The starting design was a 92-residue minibinder set against a USP8 dimerisation domain-containing protein from Amniota, possibly a single domain of it.

Target sequence: MPAVASVPKELYLCTSLKDLNKKTEIKAEKTSTKNYVQSALKIFKAAEECRLDRDEEKAYVLYMKYVTVYNLIKKRPDFKQQQDYFHSILGPTNIKKAIEEAERLSESLKLRYV

Starting binder: NRKKFLRGILFLVLYQAYKAVKVENPDMSIEEAEEEVVEAWKDDAKDLLEEEGEEITEEDIKEDLKEFLGDFDEEEIEKAVRLVLKVLKEAQ

Predicted structure:
Amino acid sequence: MPAVASVPKELYLCTSLKDLNKKTEIKAEKTSTKNYVQSALKIFKAAEECRLDRDEEKAYVLYMKYVTVYNLIKKRPDFKQQQDYFHSILGPTNIKKAIEEAERLSESLKLRYV
Amino acid sequence: NRKKFLRGILFLVLYQAYKAVKVENPDMSIEEAEEEVVEAWKDDAKDLLEEEGEEITEEDIKEDLKEFLGDFDEEEIEKAVRLVLKVLKEAQ
Repeated sequence: MPAVASVPKELYLCTSLKDLNKKTEIKAEKTSTKNYVQSALKIFKAAEECRLDRDEEKAYVLYMKYVTVYNLIKKRPDFKQQQDYFHSILGPTNIKKAIEEAERLSESLKLRYV
Repeated sequence: NRKKFLRGILFLVLYQAYKAVKVENPDMSIEEAEEEVVEAWKDDAKDLLEEEGEEITEEDIKEDLKEFLGDFDEEEIEKAVRLVLKVLKEAQ
């Protein structure tokens, strides 16, 4: 049963998932955990907006970036010392959602790029 | 499929963690930076190995990393493979 809301935005960024993965790279930089947390929150919000807009390519890239940044900061000593605080900012279920959406989008995009 | 995606995510994150350690500590030797990553991530890798149930070969690791690190040249891929192998060995 097709609906306009279920139709993804036409592909425009890349021609393969391998090429799209190139756009997910996070450049390592010397920055505070607080700055990373704020950046991750912005990335997640942008990913959610792209998902609702059915922009699967951009949503995938942004969810993958969120997953990477979250995993990098969760091992930092100051993150561990204030886990409840940082998780309240990031949303404790958002990492699970980002991983689930990234996987779903990767499967959808693999079929679409064929 | 879910398992393979999560595995690839872990391998990607391990290499990105290594790069972050080097940026934060530019004078640290390669071996020291690798050991920082091994220590920080060995328990996560152990959880993956328990869920995987099967051997993860060097070629599996290289294939997954090539998918996620597509712009990296062969030298960078080999560095990432070496790191992943160290983490998995310590996790066992």

All structures and outcomes were computed by prediction, and none was measured.

The binder's first helix supplied much of the interface. Its R2 and F5 met target E103, its I9, V13 and Q16 lay along the target helix spanning M64 to L72, and its K19 and E24 formed salt bridges with target E25 and R76. On the second helix, W41 and D44 engaged target K74 and K75, while the third helix and following loop reached target N21, K22 and M64. Each candidate carried one or two swaps in the current lead, initially this design.

## Candidate 1

The swaps were V to N at position 23 and E to A at position 24. V23 had rested against target A28 and E29, and E24 had paired with target R76. Predicted binding suffered. N23 kept only the A28 contact, and A24 merely grazed target K30. The lost salt bridge was a plausible cause, although either swap could have contributed.

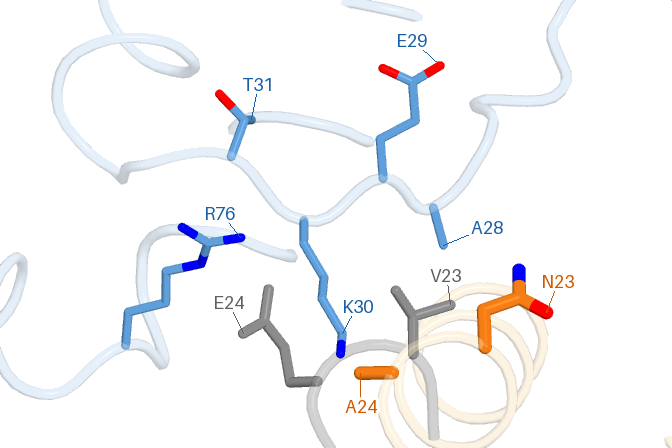
V to N at position 23 and E to A at position 24 (old side chains gray, new orange), with target A28, E29, K30, T31 and R76 (blue). In every panel, a dashed line is a polar contact in that particular model; the discussion ignores those that don't recur across predictions.

## Candidate 2

E to K at position 50 reversed a second-helix charge that had no lasting target contact. The complex was predicted to form as readily as before, and the swap was not kept. K50 also found no partner, which probably explained the indifference.

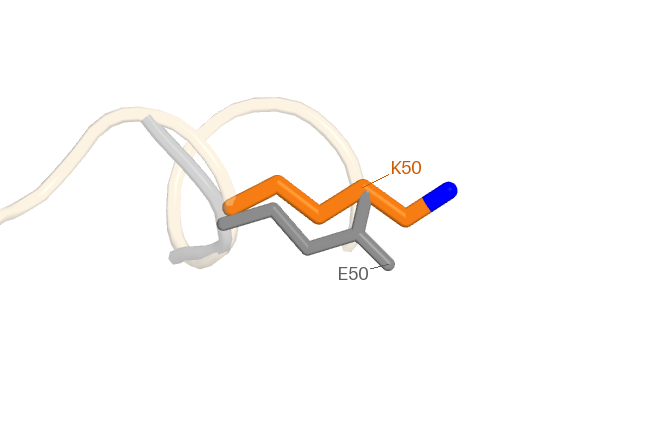
E to K at position 50, with no target residue near enough to draw.

## Candidate 3

L to Y at position 6 accompanied E to T at position 24. L6 had brushed target I99, and E24 had bridged to target R76. Computed binding was lower. Y6 settled against target I99 and T24 against target K30, but the bridge vanished, and binder R2 lost its packing and backbone hydrogen bond with target E103. The new contacts apparently could not compensate.

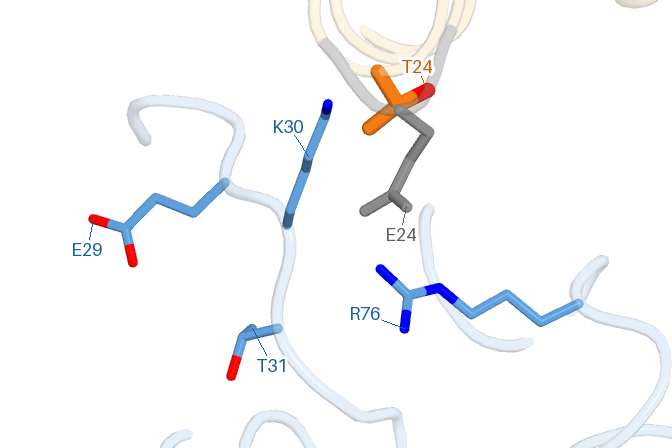
E to T at position 24, with target E29, K30, T31 and R76.

## Candidate 4

A to V at position 20 enlarged a first-helix residue that scarcely reached target A28. This variant was predicted to bind better and became the current lead. V20 packed against A28, while binder I9 shifted from target M64 to V67. Valine's two extra methyl groups probably filled a small gap beside the target loop.

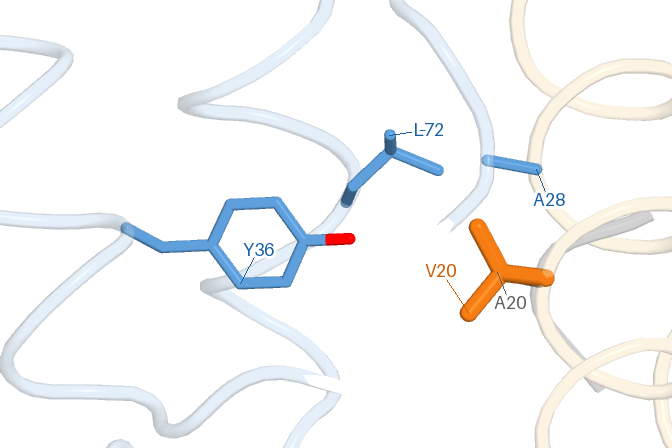
A to V at position 20, with target A28, Y36 and L72.

## Candidate 5

V to Y at position 13 replaced a compact residue lying against target N71. The modelled binder was far looser than the current lead. Y13 touched target V67, T68 and N71, but binder I9 lost V67 and binder Q16 lost T68. The ring seemed to gain its contacts by displacing its neighbours.

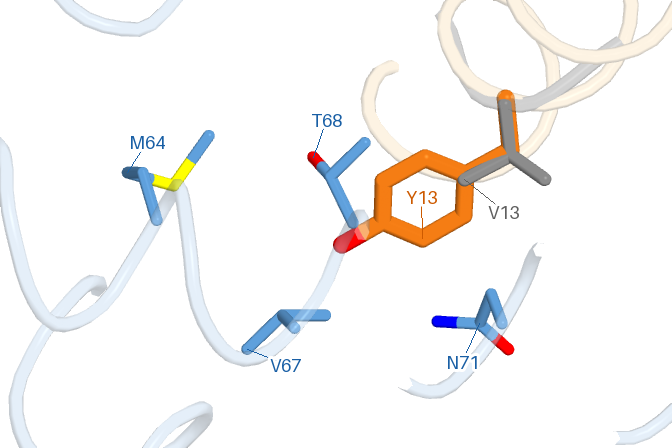
V to Y at position 13, with target M64, V67, T68 and N71.

## Candidate 6

N to Q at position 1 came with F to H at position 5. N1 had grazed target E103 and E107, while F5 had pressed on target M64, A102 and E103. Predicted binding suffered greatly. Q1 made no stable contact, H5 retained only E103, and binder R2 lost its backbone hydrogen bond. The smaller, more polar ring probably covered this patch poorly, though its effect was not isolated.

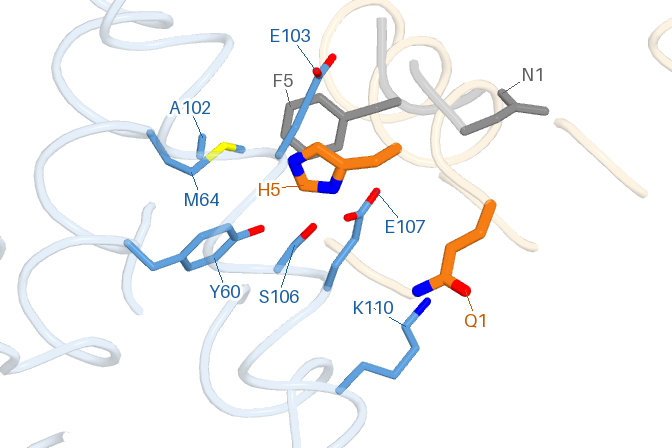
F to H at position 5 and N to Q at position 1, with target residues including M64, A102, E103 and E107.

## Candidate 7

K to R at position 19 and E to D at position 67 both preserved charge. K19 had paired with target E25, and E67 had made a backbone hydrogen bond to target N21. The complex was expected to form less readily. Both interactions survived, so the contacts did not explain the decline.

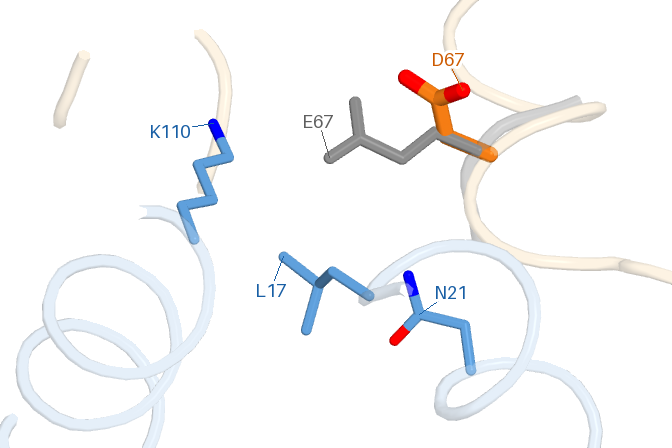
E to D at position 67, with target L17, N21 and K110.

## Candidate 8

A to M at position 40 lengthened a second-helix residue with a backbone hydrogen bond to target K75. Computed binding held steady, and alanine stayed. M40 kept the bond and added packing against K75, which perhaps offered little because both side chains are flexible.

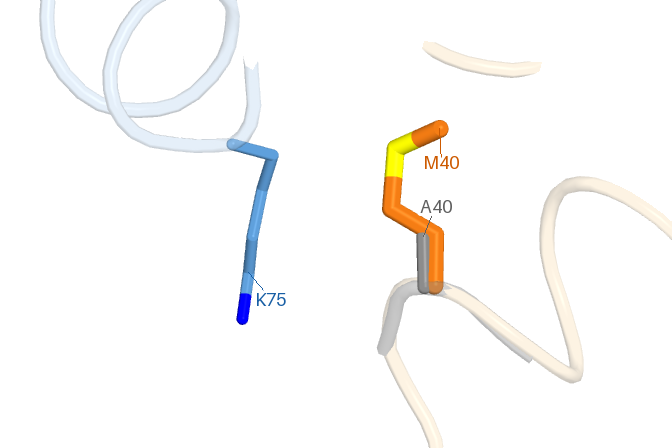
A to M at position 40, with target K75.

## Candidate 9

L to V at position 6 shortened a residue in faint contact with target I99. The variant was predicted to bind about the same and was set aside. V6 touched I99 just as lightly, suggesting a peripheral position, and binder R2 gained a contact with target E100 to no evident benefit.

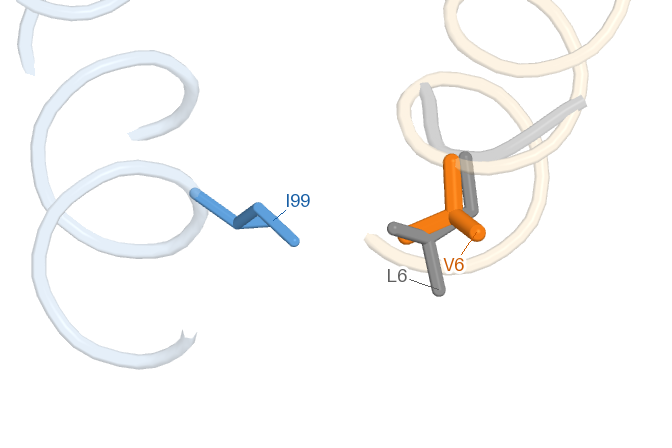
L to V at position 6, with target I99.

## Candidate 10

A to R at position 17 was combined with E to H at position 67. A17 had skimmed target L72, and E67 had made its backbone bond to target N21. The modelled binder was much looser than the current lead. H67 kept that bond, while R17 packed against L72 but approached the positive target R76. Repulsion was a plausible cause, though the swaps were not separated.

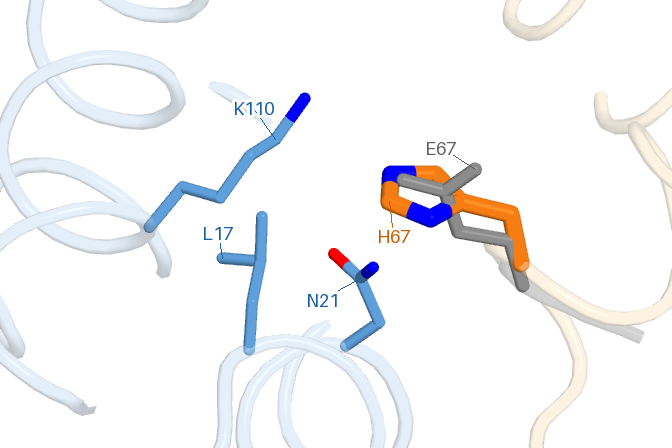
E to H at position 67, with target L17, N21 and K110.

## Candidate 11

F to R at position 72, in a loop, joined K to L at position 79, in the fourth helix. Neither old residue had consistently touched the target. Predicted binding improved, and both swaps entered the current lead. R72 formed a salt bridge with target E25, binder Q16 gained a hydrogen bond to the backbone of target I26, and L79 stayed off the interface. The polar contacts may have helped, but so might leucine's tendency to stabilise helices.

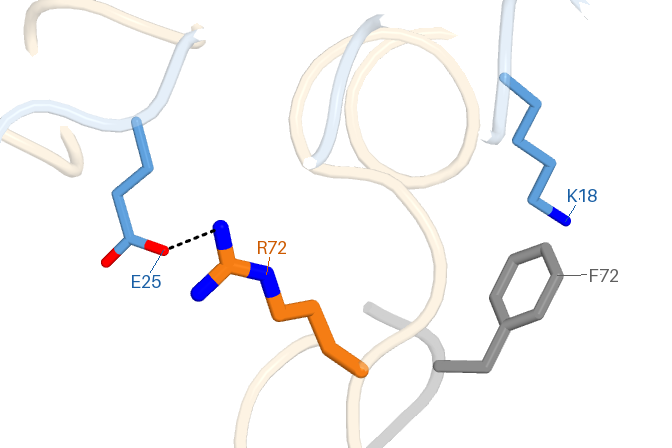
F to R at position 72, with target K18 and E25.

## Candidate 12

F to R at position 5 replaced the ring lying on target A102 and E103. The complex was predicted to form far less readily. R5 made salt bridges with target E103 and E107 but left A102, and binder R2 and A40 lost their backbone hydrogen bonds to the target. Together with the histidine variant, this suggested that the site needed a nonpolar ring despite the nearby acids.

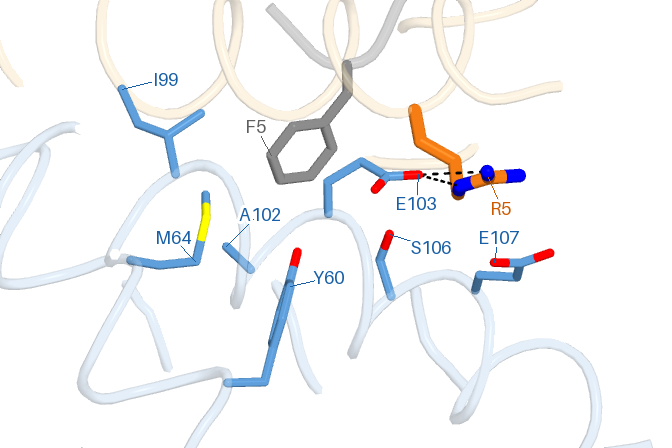
F to R at position 5, with target residues including A102, E103, S106 and E107.

## Candidate 13

The loop swaps were G to N at position 70 and D to F at position 71. G70 had brushed target K18 and K22, while D71 had paired with K18, touched K22 and sat near the like-charged target D19. Computed binding was level, and neither swap was kept. N70 packed against K22, F71 lost contact, and binder E67 and R72 lost their salt bridges to target K110 and E25. New packing and relieved repulsion may have offset these losses.

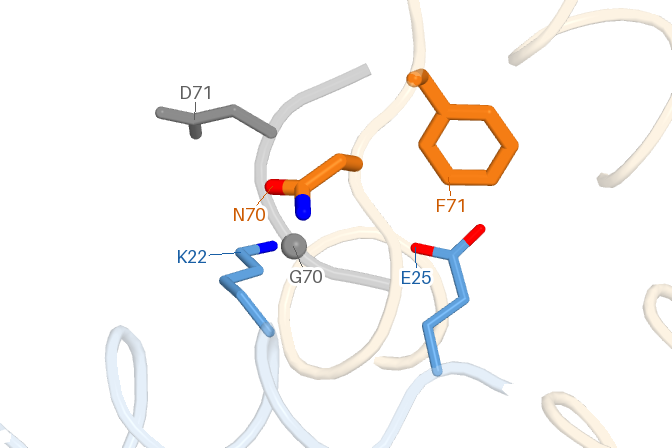
G to N at position 70 and D to F at position 71, with target K22 and E25 and the old binder laid onto the new pose.

## Candidate 14

F to L at position 68 removed a third-helix ring from target M64. This variant was expected to bind about equally well, and phenylalanine remained. L68 only grazed target N21, and binder E67 lost its bridge to target K110, so neither the ring nor that bridge appeared essential.

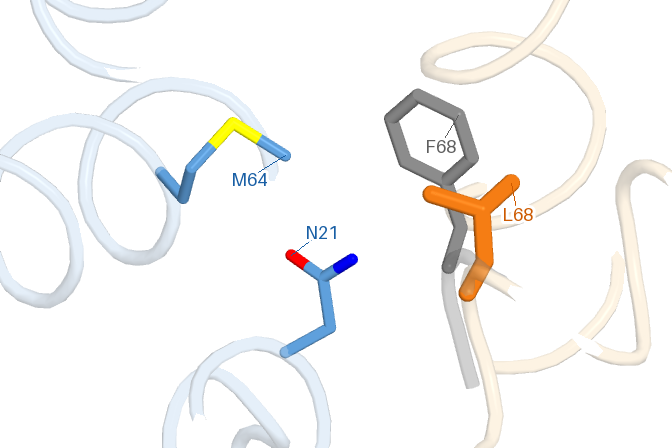
F to L at position 68, with target N21 and M64.

## Candidate 15

V to I at position 13 accompanied R to Y at position 72. V13 had touched target N71, and R72 had paired with target E25. The modelled binder was far looser than the current lead. I13 kept its contact, and Y72 exchanged the bridge for a hydrogen bond and packing on target E25, also touching target K22. Binder R2 and E67 lost their backbone hydrogen bonds. Either added bulk or lost charge could have been responsible.

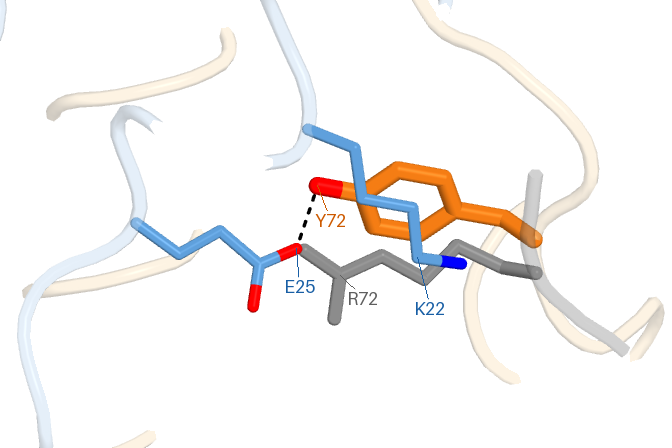
R to Y at position 72, with target K22 and E25.

## Candidate 16

V to A at position 23 came with K to I at position 66. V23 had covered target A28, E29 and K30, while K66 had scarcely reached target K18. Predicted binding was unaffected, and the current lead stood. A23 still touched A28 and E29, and I66 remained marginal, suggesting that the K30 contact was dispensable.

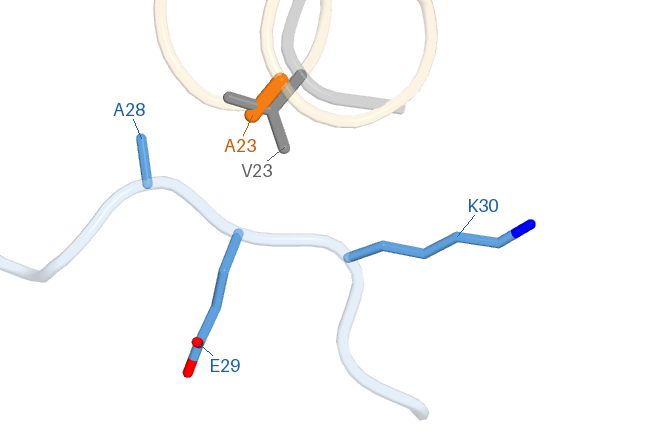
V to A at position 23, with target A28, E29 and K30.

## Candidate 17

V to L at position 13 and E to Y at position 67 altered the residues contacting, respectively, target N71 and target N21 and K110. The complex was predicted to form less readily. L13 added target T68, and Y67 traded the K110 bridge for packing on target L17. Binder W41 and D44 lost target K74, and binder Q16 lost its bond to target I26, hinting that the larger residues disturbed the fit.

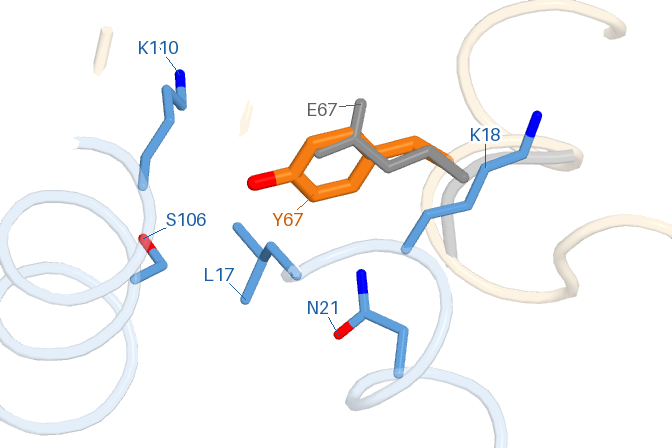
E to Y at position 67, with target L17, K18, N21, S106 and K110.

## Candidate 18

W to Y at position 41 changed the ring resting on target N71, K74 and K75. Computed binding was steady, and tryptophan was retained. Y41 kept K75 and hydrogen-bonded to the backbone of N71, which perhaps made up for its smaller surface.

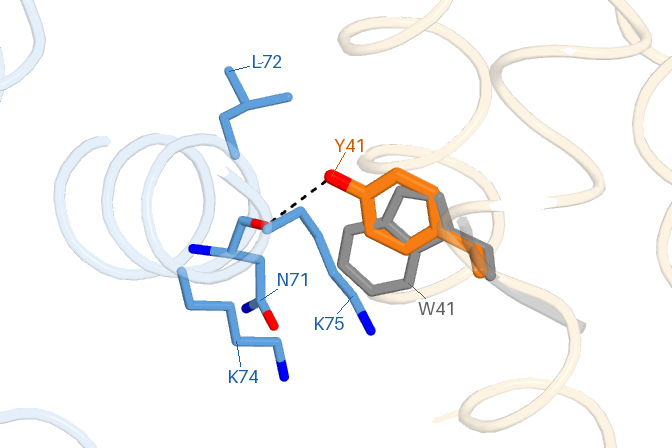
W to Y at position 41, with target N71, L72, K74 and K75.

## Candidate 19

E to Q at position 24 neutralised a residue that had touched target K30 and paired with target R76. The binder was predicted to be looser than the current lead. Q24 only brushed target E29, K30, Y36 and R76. Since glutamine nearly matches glutamate in size, this single swap pointed to charge, consistent with the alanine and threonine variants.

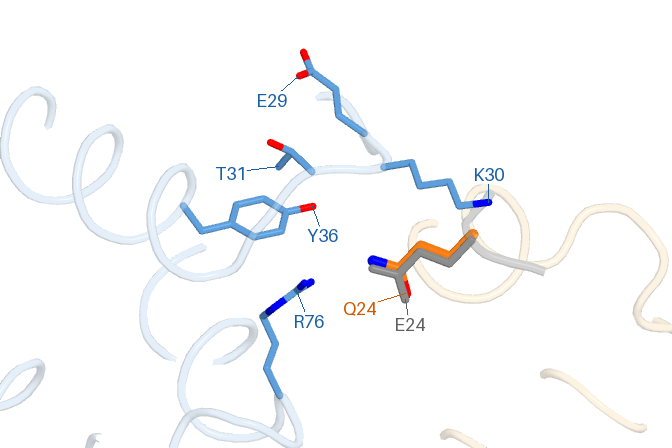
E to Q at position 24, with target E29, K30, T31, Y36 and R76.

## The resulting design

Candidate 11 was the best overall, carrying A to V at position 20, F to R at position 72 and K to L at position 79. It was predicted to bind far better than the start, with a confidently modelled interface.

Final binder: NRKKFLRGILFLVLYQAYKVVKVENPDMSIEEAEEEVVEAWKDDAKDLLEEEGEEITEEDIKEDLKEFLGDRDEEEIELAVRLVLKVLKEAQ

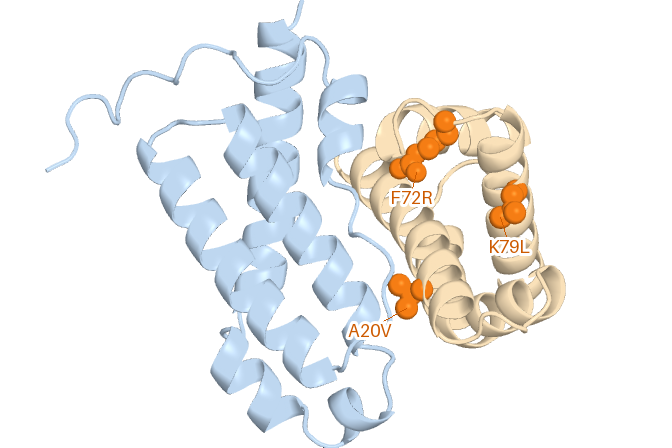
The final complex, with the target pale blue, the binder pale orange and side chains differing from the start as orange spheres.

The predictions favored an interface carried by the binder's first helix: a nonpolar ring at position 5 against target A102 and E103, a compact valine at 13 against target N71, valine rather than alanine at 20 against target A28, and a negative charge at 24 facing target R76. They also favored binder R72 and L79 as a pair. Binder R2, Q16 and D44 supplied polar contacts but were never varied, while positions 6, 23, 40, 41 and 68 each tolerated a replacement.

The changes to avoid were polar residues at position 5, loss of the charge at 24 and bulk at 13. Less certainly, because they came only in paired swaps, the predictions also disfavored arginine at 17 and replacements for binder E67. Additional contacts alone did not ensure tighter predicted binding, particularly when they displaced existing ones.